Nanobody design against Group-specific protein from Bacillaceae

The target is Group-specific protein from Bacillaceae: MKKYHFISRNPNISEYVGSMARWIQDNSDYSYDQVLELFTLRREQIENLFEPYPETIFHDDPAKWAELLATNWGIIQEKELEFA

The starting binder is a nanobody, numbered sequentially along its chain: QVQLQESGGGLVQAGGSLRLSCAASGHTFFFYIVGWFRQAPGKEREFVGAILWNSGRTSYADSVKDRFTISRDNAKNTVYLEMNNLKPEDTAVYYCAASTDVDARVGGPDGWDYWGQGTQVTVSS

Structure prediction before any mutation:
């Protein structure tokens, strides 16, 4: 299994990013290893997610950011717009 | 980090047209949706319309649906609001806003993460 050290050695960030990758695996045609390779390719976006306020991101479910990035990368389809 | 700046406001006669711009800078790859809002004196900020950042699909408030058009220039990270057949009741400060939430619901100001400072549009009769 590949190891990825793309942002920091903070284990909370690594666990959060792993949860994002798992979500994308479960919701796309990508394997877990393919998702991690994509995270490496898009490392700057992943790193910027945690700057400057990693605490803010940790309050969000990893699925939120995984779905956003996967949608923006074209891996999964956009949702229909809904009015409140 | 992320900044939104509106421009293009001004004075225009009823029946006229005006195009507003919302220039985005910073980490815009996190944007899911960009919206336009407006606020007239003494009123609450109201939704005007929105555009999905990547696909360009749009949605509009009923009051402006046939008169306003939202578009995006991907190369410039800029969203436009083209306003036609303007009426005095369109007089307001216009704001752009952005959300990073794929579950964002249009139609109200709650849930929008970034806001511009606004540009005044005044429609004279």
């Amino acid at each position: 299994m590949k190891k990825y050290h793309f942002i920091s050695r903070n284990p909370n960030i690594s666990e959060y990013v792993g949860s994002m990758a798992r979500w994308i695996q479960d919701n796309s045609d990508y394997s877990y290893d393919q998702v991690l390779e994509l995270f490496t390719l898009r490392r700057e976006q992943i790193e910027n997610l945690f700057e400057p306020y990693p605490e803010t991101i940790f309050h969000d479910d990893p699925a939120k950011w995984a779905e956003l990035l996967a949608t923006n990368w074209g891996i999964i389809q956009e949702k229909e717009l809904e009015f409140a | 980090q992320v900044q939104l700046q509106e421009s293009g406001g001004g004075l225009v006669q009823a029946g006229g047209s005006l195009r507003l711009s919302c220039a985005a800078s910073g980490h815009t790859f996190f944007f899911y949706i960009v919206g336009w809002f407006r606020q007239a004196p003494g009123k609450e900020r109201e939704f005007v319309g929105a555009i999905l950042w990547n696909s360009g699909r749009t949605s509009y408030a009923d009051s402006v649906k046939d008169r306003f058009t939202i578009s995006r220039d991907n190369a410039k990270n800029t969203v436009y609001l083209e306003m036609n057949n303007l009426k005095p009741e369109d007089t307001a400060v216009y704001y752009c806003a952005a959300s990073t939430d794929v579950d964002a619901r249009v139609g109200g100001p709650d849930g929008w993460d970034y806001w511009g400072q606004g540009t005044q549009v005044t429609v004279s009769s």

Every structure here is computed, and every change in binding is a prediction rather than a measurement.

Trial 1. We begin with the swap Y32M in the binder's CDR1, and the predicted verdict is strongly destabilizing relative to the starting design, our reference. Y32 lies against the target's L68 and hydrogen-bonds to the backbone of its K79. With methionine there, the complex cannot be placed reliably. A flexible chain is probably a poor substitute for the broad, rigid ring, and we keep tyrosine.

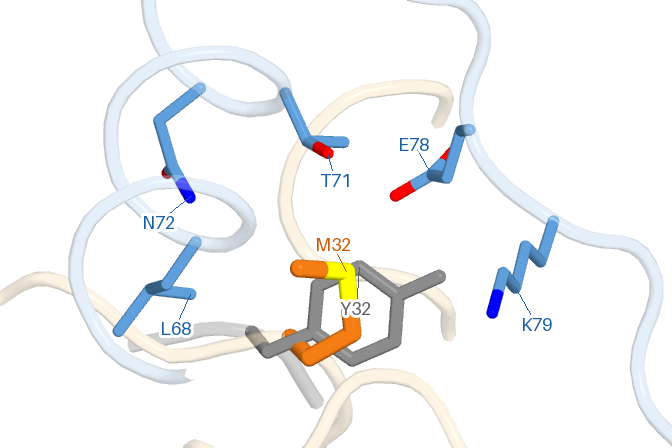
Y32M near target L68, N72 and K79, with the old side chain gray, the new one orange and the target's residues blue. Each close-up shows one of several predicted models, with close polar atoms joined by dashes; the discussion ignores those that don't recur across predictions.

Trial 2. T100Q, in CDR3, is predicted to destabilize the complex. Threonine rests against the target's W65, and so does glutamine, so the contacts don't explain the loss. Perhaps a short, branched side chain holds the loop in shape better. The reference stands.

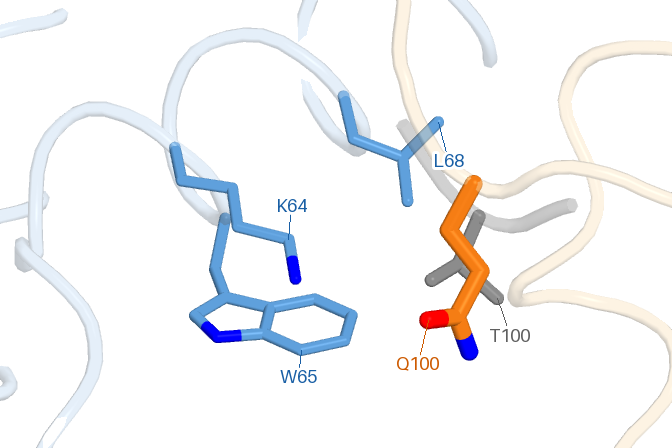
T100Q beside target K64, W65 and L68.

Trial 3. With H27L and V102K in place, the target is predicted to be engaged far less well than by the reference. In CDR1, H27 hydrogen-bonds to the target's N48, which a leucine side chain cannot do. In CDR3, V102 fits against the target's E67 and L68, where lysine would bring extra length and a charge. The variant has no dependable bound position, and either swap could be responsible. We keep neither.

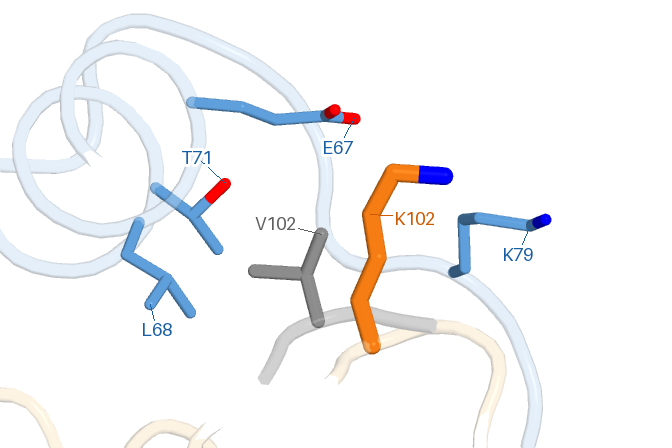
V102K among target E67, L68, T71 and K79.

Trial 4. For S55G, V102L and V106S together, the predicted effect on binding is highly unfavorable. Glycine removes the CDR2 hydroxyl that bonds to the target's E78. Leucine enlarges the side chain facing target E67 and L68, and serine takes away a hydrophobic partner for target F83. Again the binder's placement is uncertain, so we can't apportion blame, and all three are dropped.

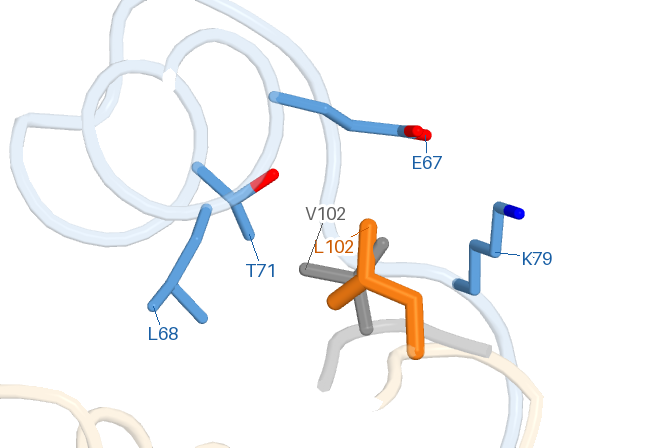
V102L with target E67, L68, T71 and K79 around it.

Trial 5. The change is Y32T with T100Q, and the computed verdict is strongly destabilizing. No convincing complex emerges. T100Q already costs something alone, and the larger loss here suggests that removing the binder's ring from beside target L68 adds to the damage, much as in trial 1. The reference is unchanged.

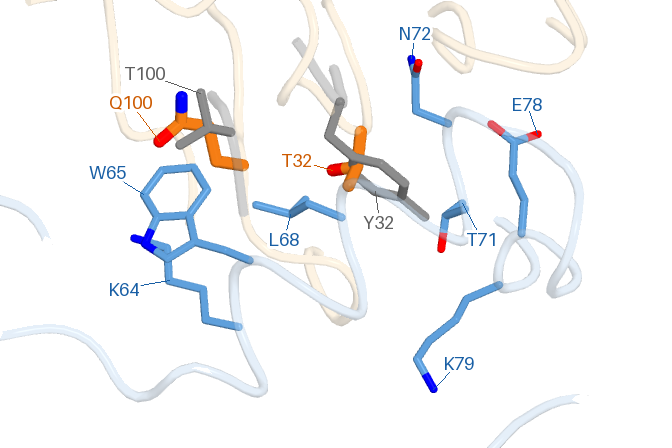
Y32T and T100Q near target K64, W65, L68 and K79.

Trial 6. A104V, in CDR3, is predicted to stabilize the complex. Both alanine and valine only graze the target's E82, so direct contact offers little explanation. Elsewhere, the binder's R105 comes to lie against target E82, while its L52 loses touch with target E78. The branched valine may act indirectly, by settling the loop. This variant becomes the reference.

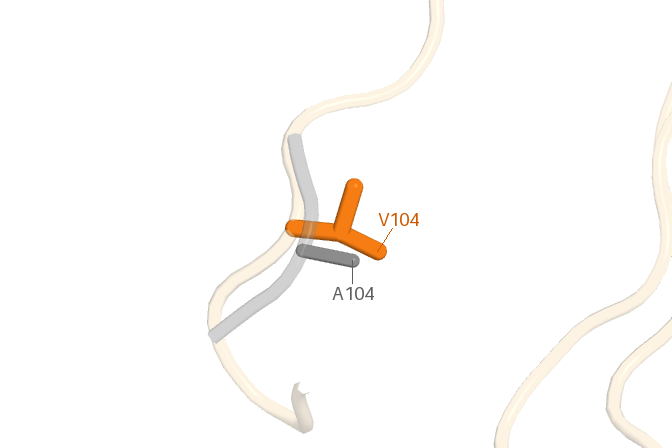
A104V, with no target residue close enough to be drawn.

Trial 7. With L52T in CDR2, the target is expected to be engaged about as well as by the reference. Threonine keeps leucine's contact with the target's L81, and the binder's Y32 now reaches target E78. A smaller, more polar side chain apparently suffices here, but with no clear gain we retain leucine.

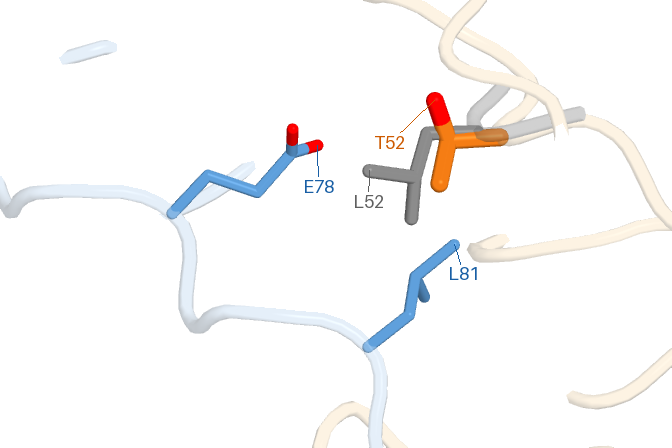
L52T next to target E78 and L81.

Trial 8. The combination of F31Y, R57Y and V106I has essentially no predicted effect on binding. Binder position 31 still bonds to the target's N72 through its backbone, which needs no particular side chain. Tyrosine at 57 gives up arginine's salt bridge to target E78 and its bond to the K79 backbone, and leans on L81 instead. Isoleucine at 106 preserves the backbone bonds to target E82 and A84 and the contact with F83, adding L81. The binder's T100 also meets target L68. Gains and losses may cancel, and nothing is carried forward.

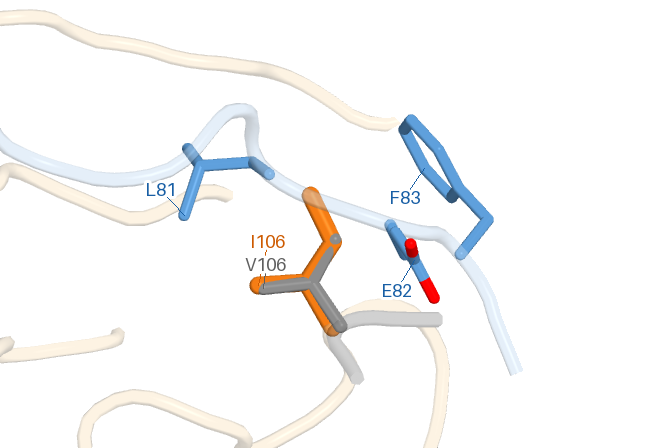
V106I alongside target L81, E82 and F83.

Trial 9. Next come F29M and Y32F, and the predicted verdict is neutral. The binder's F29 touches the target's Q45 and N48 and makes a backbone bond to N72; methionine retains only Q45. Phenylalanine at 32 stays against target L68 and adds L81, which the binder's I33 now touches too. Set beside methionine and threonine at 32, this suggests that the ring matters more than its hydroxyl, although F29M complicates the comparison. We stay with the reference.

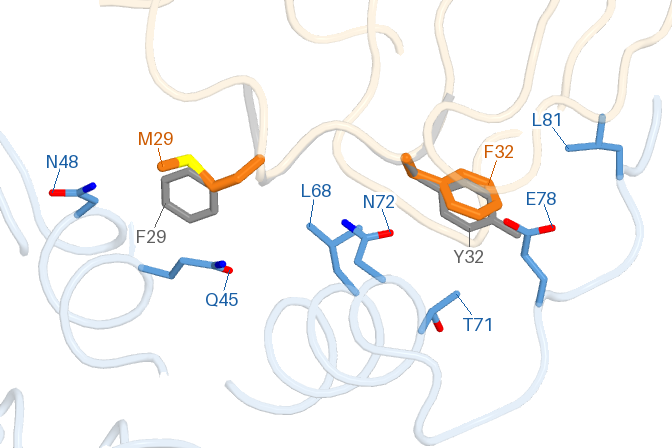
Y32F and F29M near target Q45, N48, L68 and L81.

Trial 10. S59I with G107I destabilizes the modelled complex. Serine in CDR2 and glycine in CDR3 only skim the target. The isoleucines make fuller contact, 59 with the target's L81 and F83 and 107 with its F83 and A84, but the binder's R105 loses target E82. Added hydrophobic contact is no guarantee of a gain, and here the bulk may disturb how CDR3 lies. Both swaps are discarded.

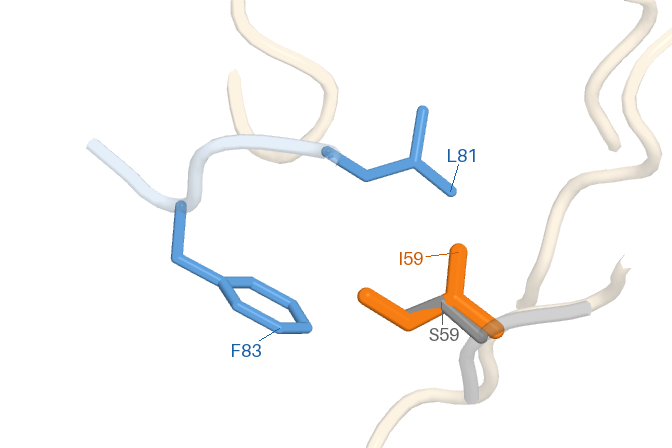
S59I facing target L81 and F83.

Trial 11. With R57K in CDR2, the target is predicted to be held about as well as before. Arginine forms a salt bridge with the target's E78 and bonds to its K79 backbone, whereas lysine only brushes E78. Those bonds therefore seem dispensable, in line with trial 8. Arginine stays.

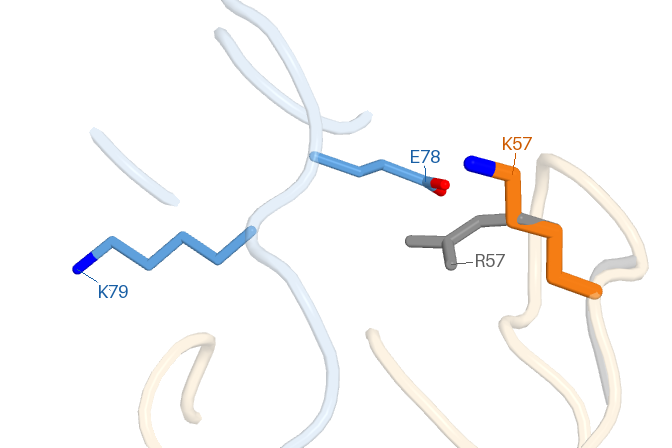
R57K near target E78 and K79.

Trial 12. For S55D, the computed effect on binding is highly unfavorable. The binder's serine hydrogen-bonds to the target's E78. Aspartate still touches that glutamate, but loses the bond and sets one negative charge beside another. Repulsion in place of a hydrogen bond is the likely cause, and we keep serine.

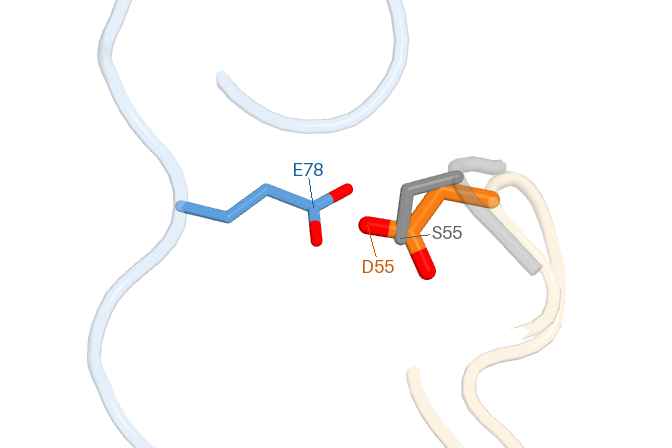
S55D beside target E78.

Trial 13. The swap is R105M, in CDR3, and the predicted verdict is neutral. Arginine lies along the target's E82 and A84. Methionine covers both and adds F83, while the binder's T100 gains a backbone bond to target K64. A long side chain seems to serve here with or without a charge. The reference remains.

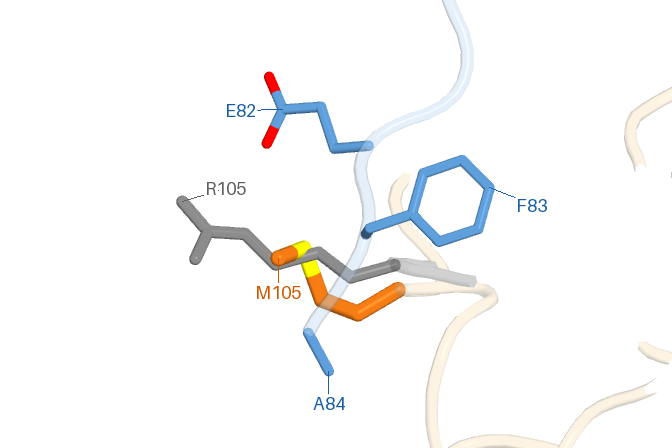
R105M along target E82, F83 and A84.

Trial 14. F29V with G107K is predicted to destabilize the complex. Valine makes no lasting contact, giving up phenylalanine's hold on the target's Q45, N48 and N72. Lysine at 107 reaches target F83 and A84, while the binder's R105 loses A84. New contacts from binder S59 to target F83 and binder D103 to target K79 don't make up the difference. A shorter residue at 29 and a bulkier one at 107 are both plausible causes, and neither swap is kept.

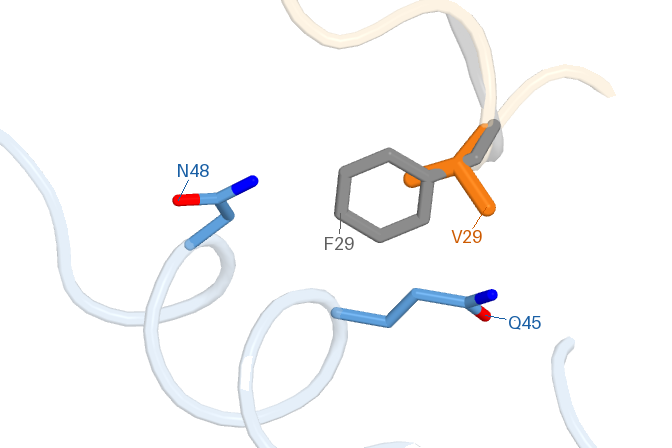
F29V near target Q45 and N48.

Trial 15. With S59V and V106Y in place, the target is predicted to be engaged less well than by the reference. Valine at 59 settles against the target's L81. Tyrosine at 106 spreads over target L81, E82 and F83 and bonds to the backbone of the last two, but valine's backbone-to-backbone pairing with E82 and A84 is gone. Losing that pairing may outweigh the wider contact, though S59V could also contribute. We drop both.

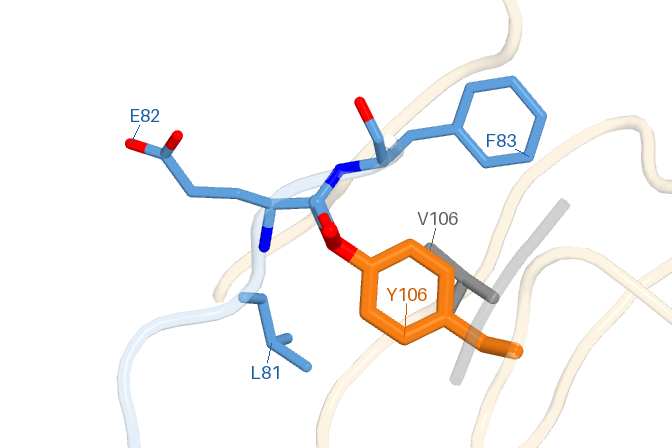
V106Y against target L81, E82 and F83.

Trial 16. For N54S, D103Y and G108R together, the predicted effect on binding is favorable. Asparagine at 54 merely touches the target's N72, whereas serine bonds to its side chain and backbone. The binder's D103 forms a salt bridge with target K79 but sits near the like charge of E67; tyrosine lies against both and hydrogen-bonds to E67. Position 108 stays marginal, shifting from target A84 to F83. The binder also gains bonds from R105 to the target's A84 backbone and from G107 to its F83 backbone, and a contact from I33 to its L81. Relieved repulsion and new bonds plausibly help, but no swap is isolated. All three enter the reference.

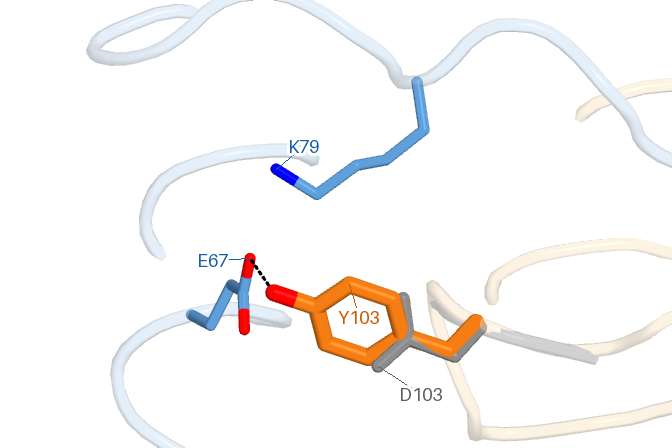
D103Y with target E67 and K79.

Trial 17. The change is F30I with F31L, in CDR1, and the computed verdict is stabilizing. The binder's F30 touches the target's N48, L49, W65 and L69, while isoleucine retains only W65. Leucine at 31 keeps the backbone bond to target N72. Around them, binder F29 gains target L49, binder H27 moves from target N48 to E51, and binder L52 regains target E78. The smaller side chains may let the loop seat differently, though the contacts alone don't explain the gain. The pair joins the reference.

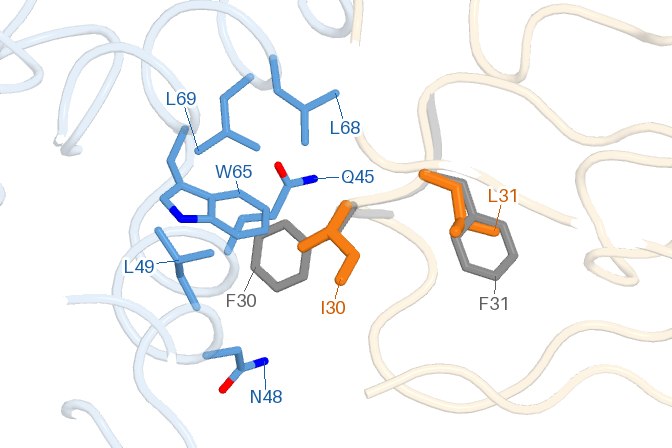
F30I and F31L near target N48, L49, W65 and L69.

Trial 18. S59D is predicted to leave the complex essentially unchanged. Serine and aspartate alike make only glancing contact with the target's L81, which probably explains why the charge is tolerated here, unlike at binder position 55. We keep serine.

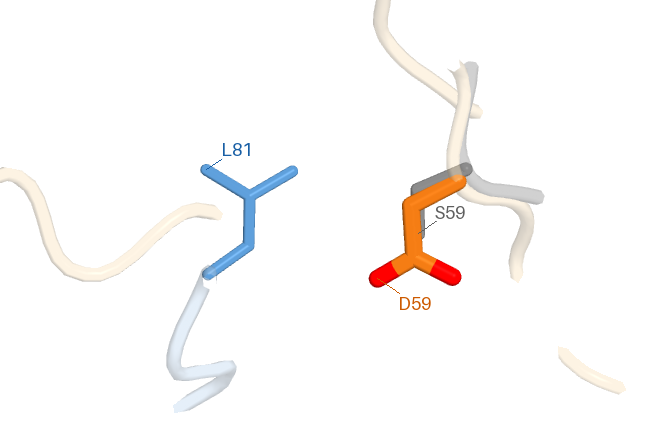
S59D next to target L81.

The best design overall comes from trial 17 and carries F30I, F31L, N54S, D103Y, A104V and G108R. Its modelled interface is confident, and it is predicted to bind far better than the starting design.

Its sequence is: QVQLQESGGGLVQAGGSLRLSCAASGHTFILYIVGWFRQAPGKEREFVGAILWSSGRTSYADSVKDRFTISRDNAKNTVYLEMNNLKPEDTAVYYCAASTDVYVRVGRPDGWDYWGQGTQVTVSS

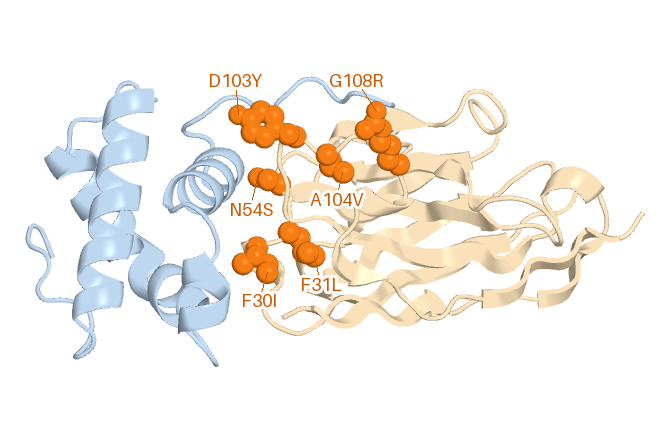
The whole final complex, with the target pale blue, the binder pale orange and the side chains that differ from the start as orange spheres.

So what does this target want? Along its helices, the predictions favor an aromatic ring at binder position 32 against target L68, threonine at 100 by target W65, and a sizeable hydrophobic residue at 29 by target Q45 and N48. Compact valine at 102 is the cautious choice, although its replacements were never tried alone. Isoleucine at 30 and leucine at 31 are favored as a pair. Serine at 54, facing target N72, and tyrosine at 103, facing target E67 and K79, are favored as part of a group with arginine at 108.

Along the target's tail, from E78 to A84, the predictions favor a small, neutral hydrogen-bond donor at binder position 55 and a CDR3 that pairs backbone to backbone, with valine or perhaps isoleucine at 106 and glycine at 107. Valine at 104 appears to help indirectly. Positions 52, 57 and 105 tolerate the alternatives tried.

The predictions argue against a negative charge at 55 beside target E78, a non-aromatic residue at 32 and glutamine at 100. Less certainly, because those swaps came in pairs, they also discourage branched hydrophobic residues at 59, a large ring at 106 and bulk at 107, even when these add contact with the target.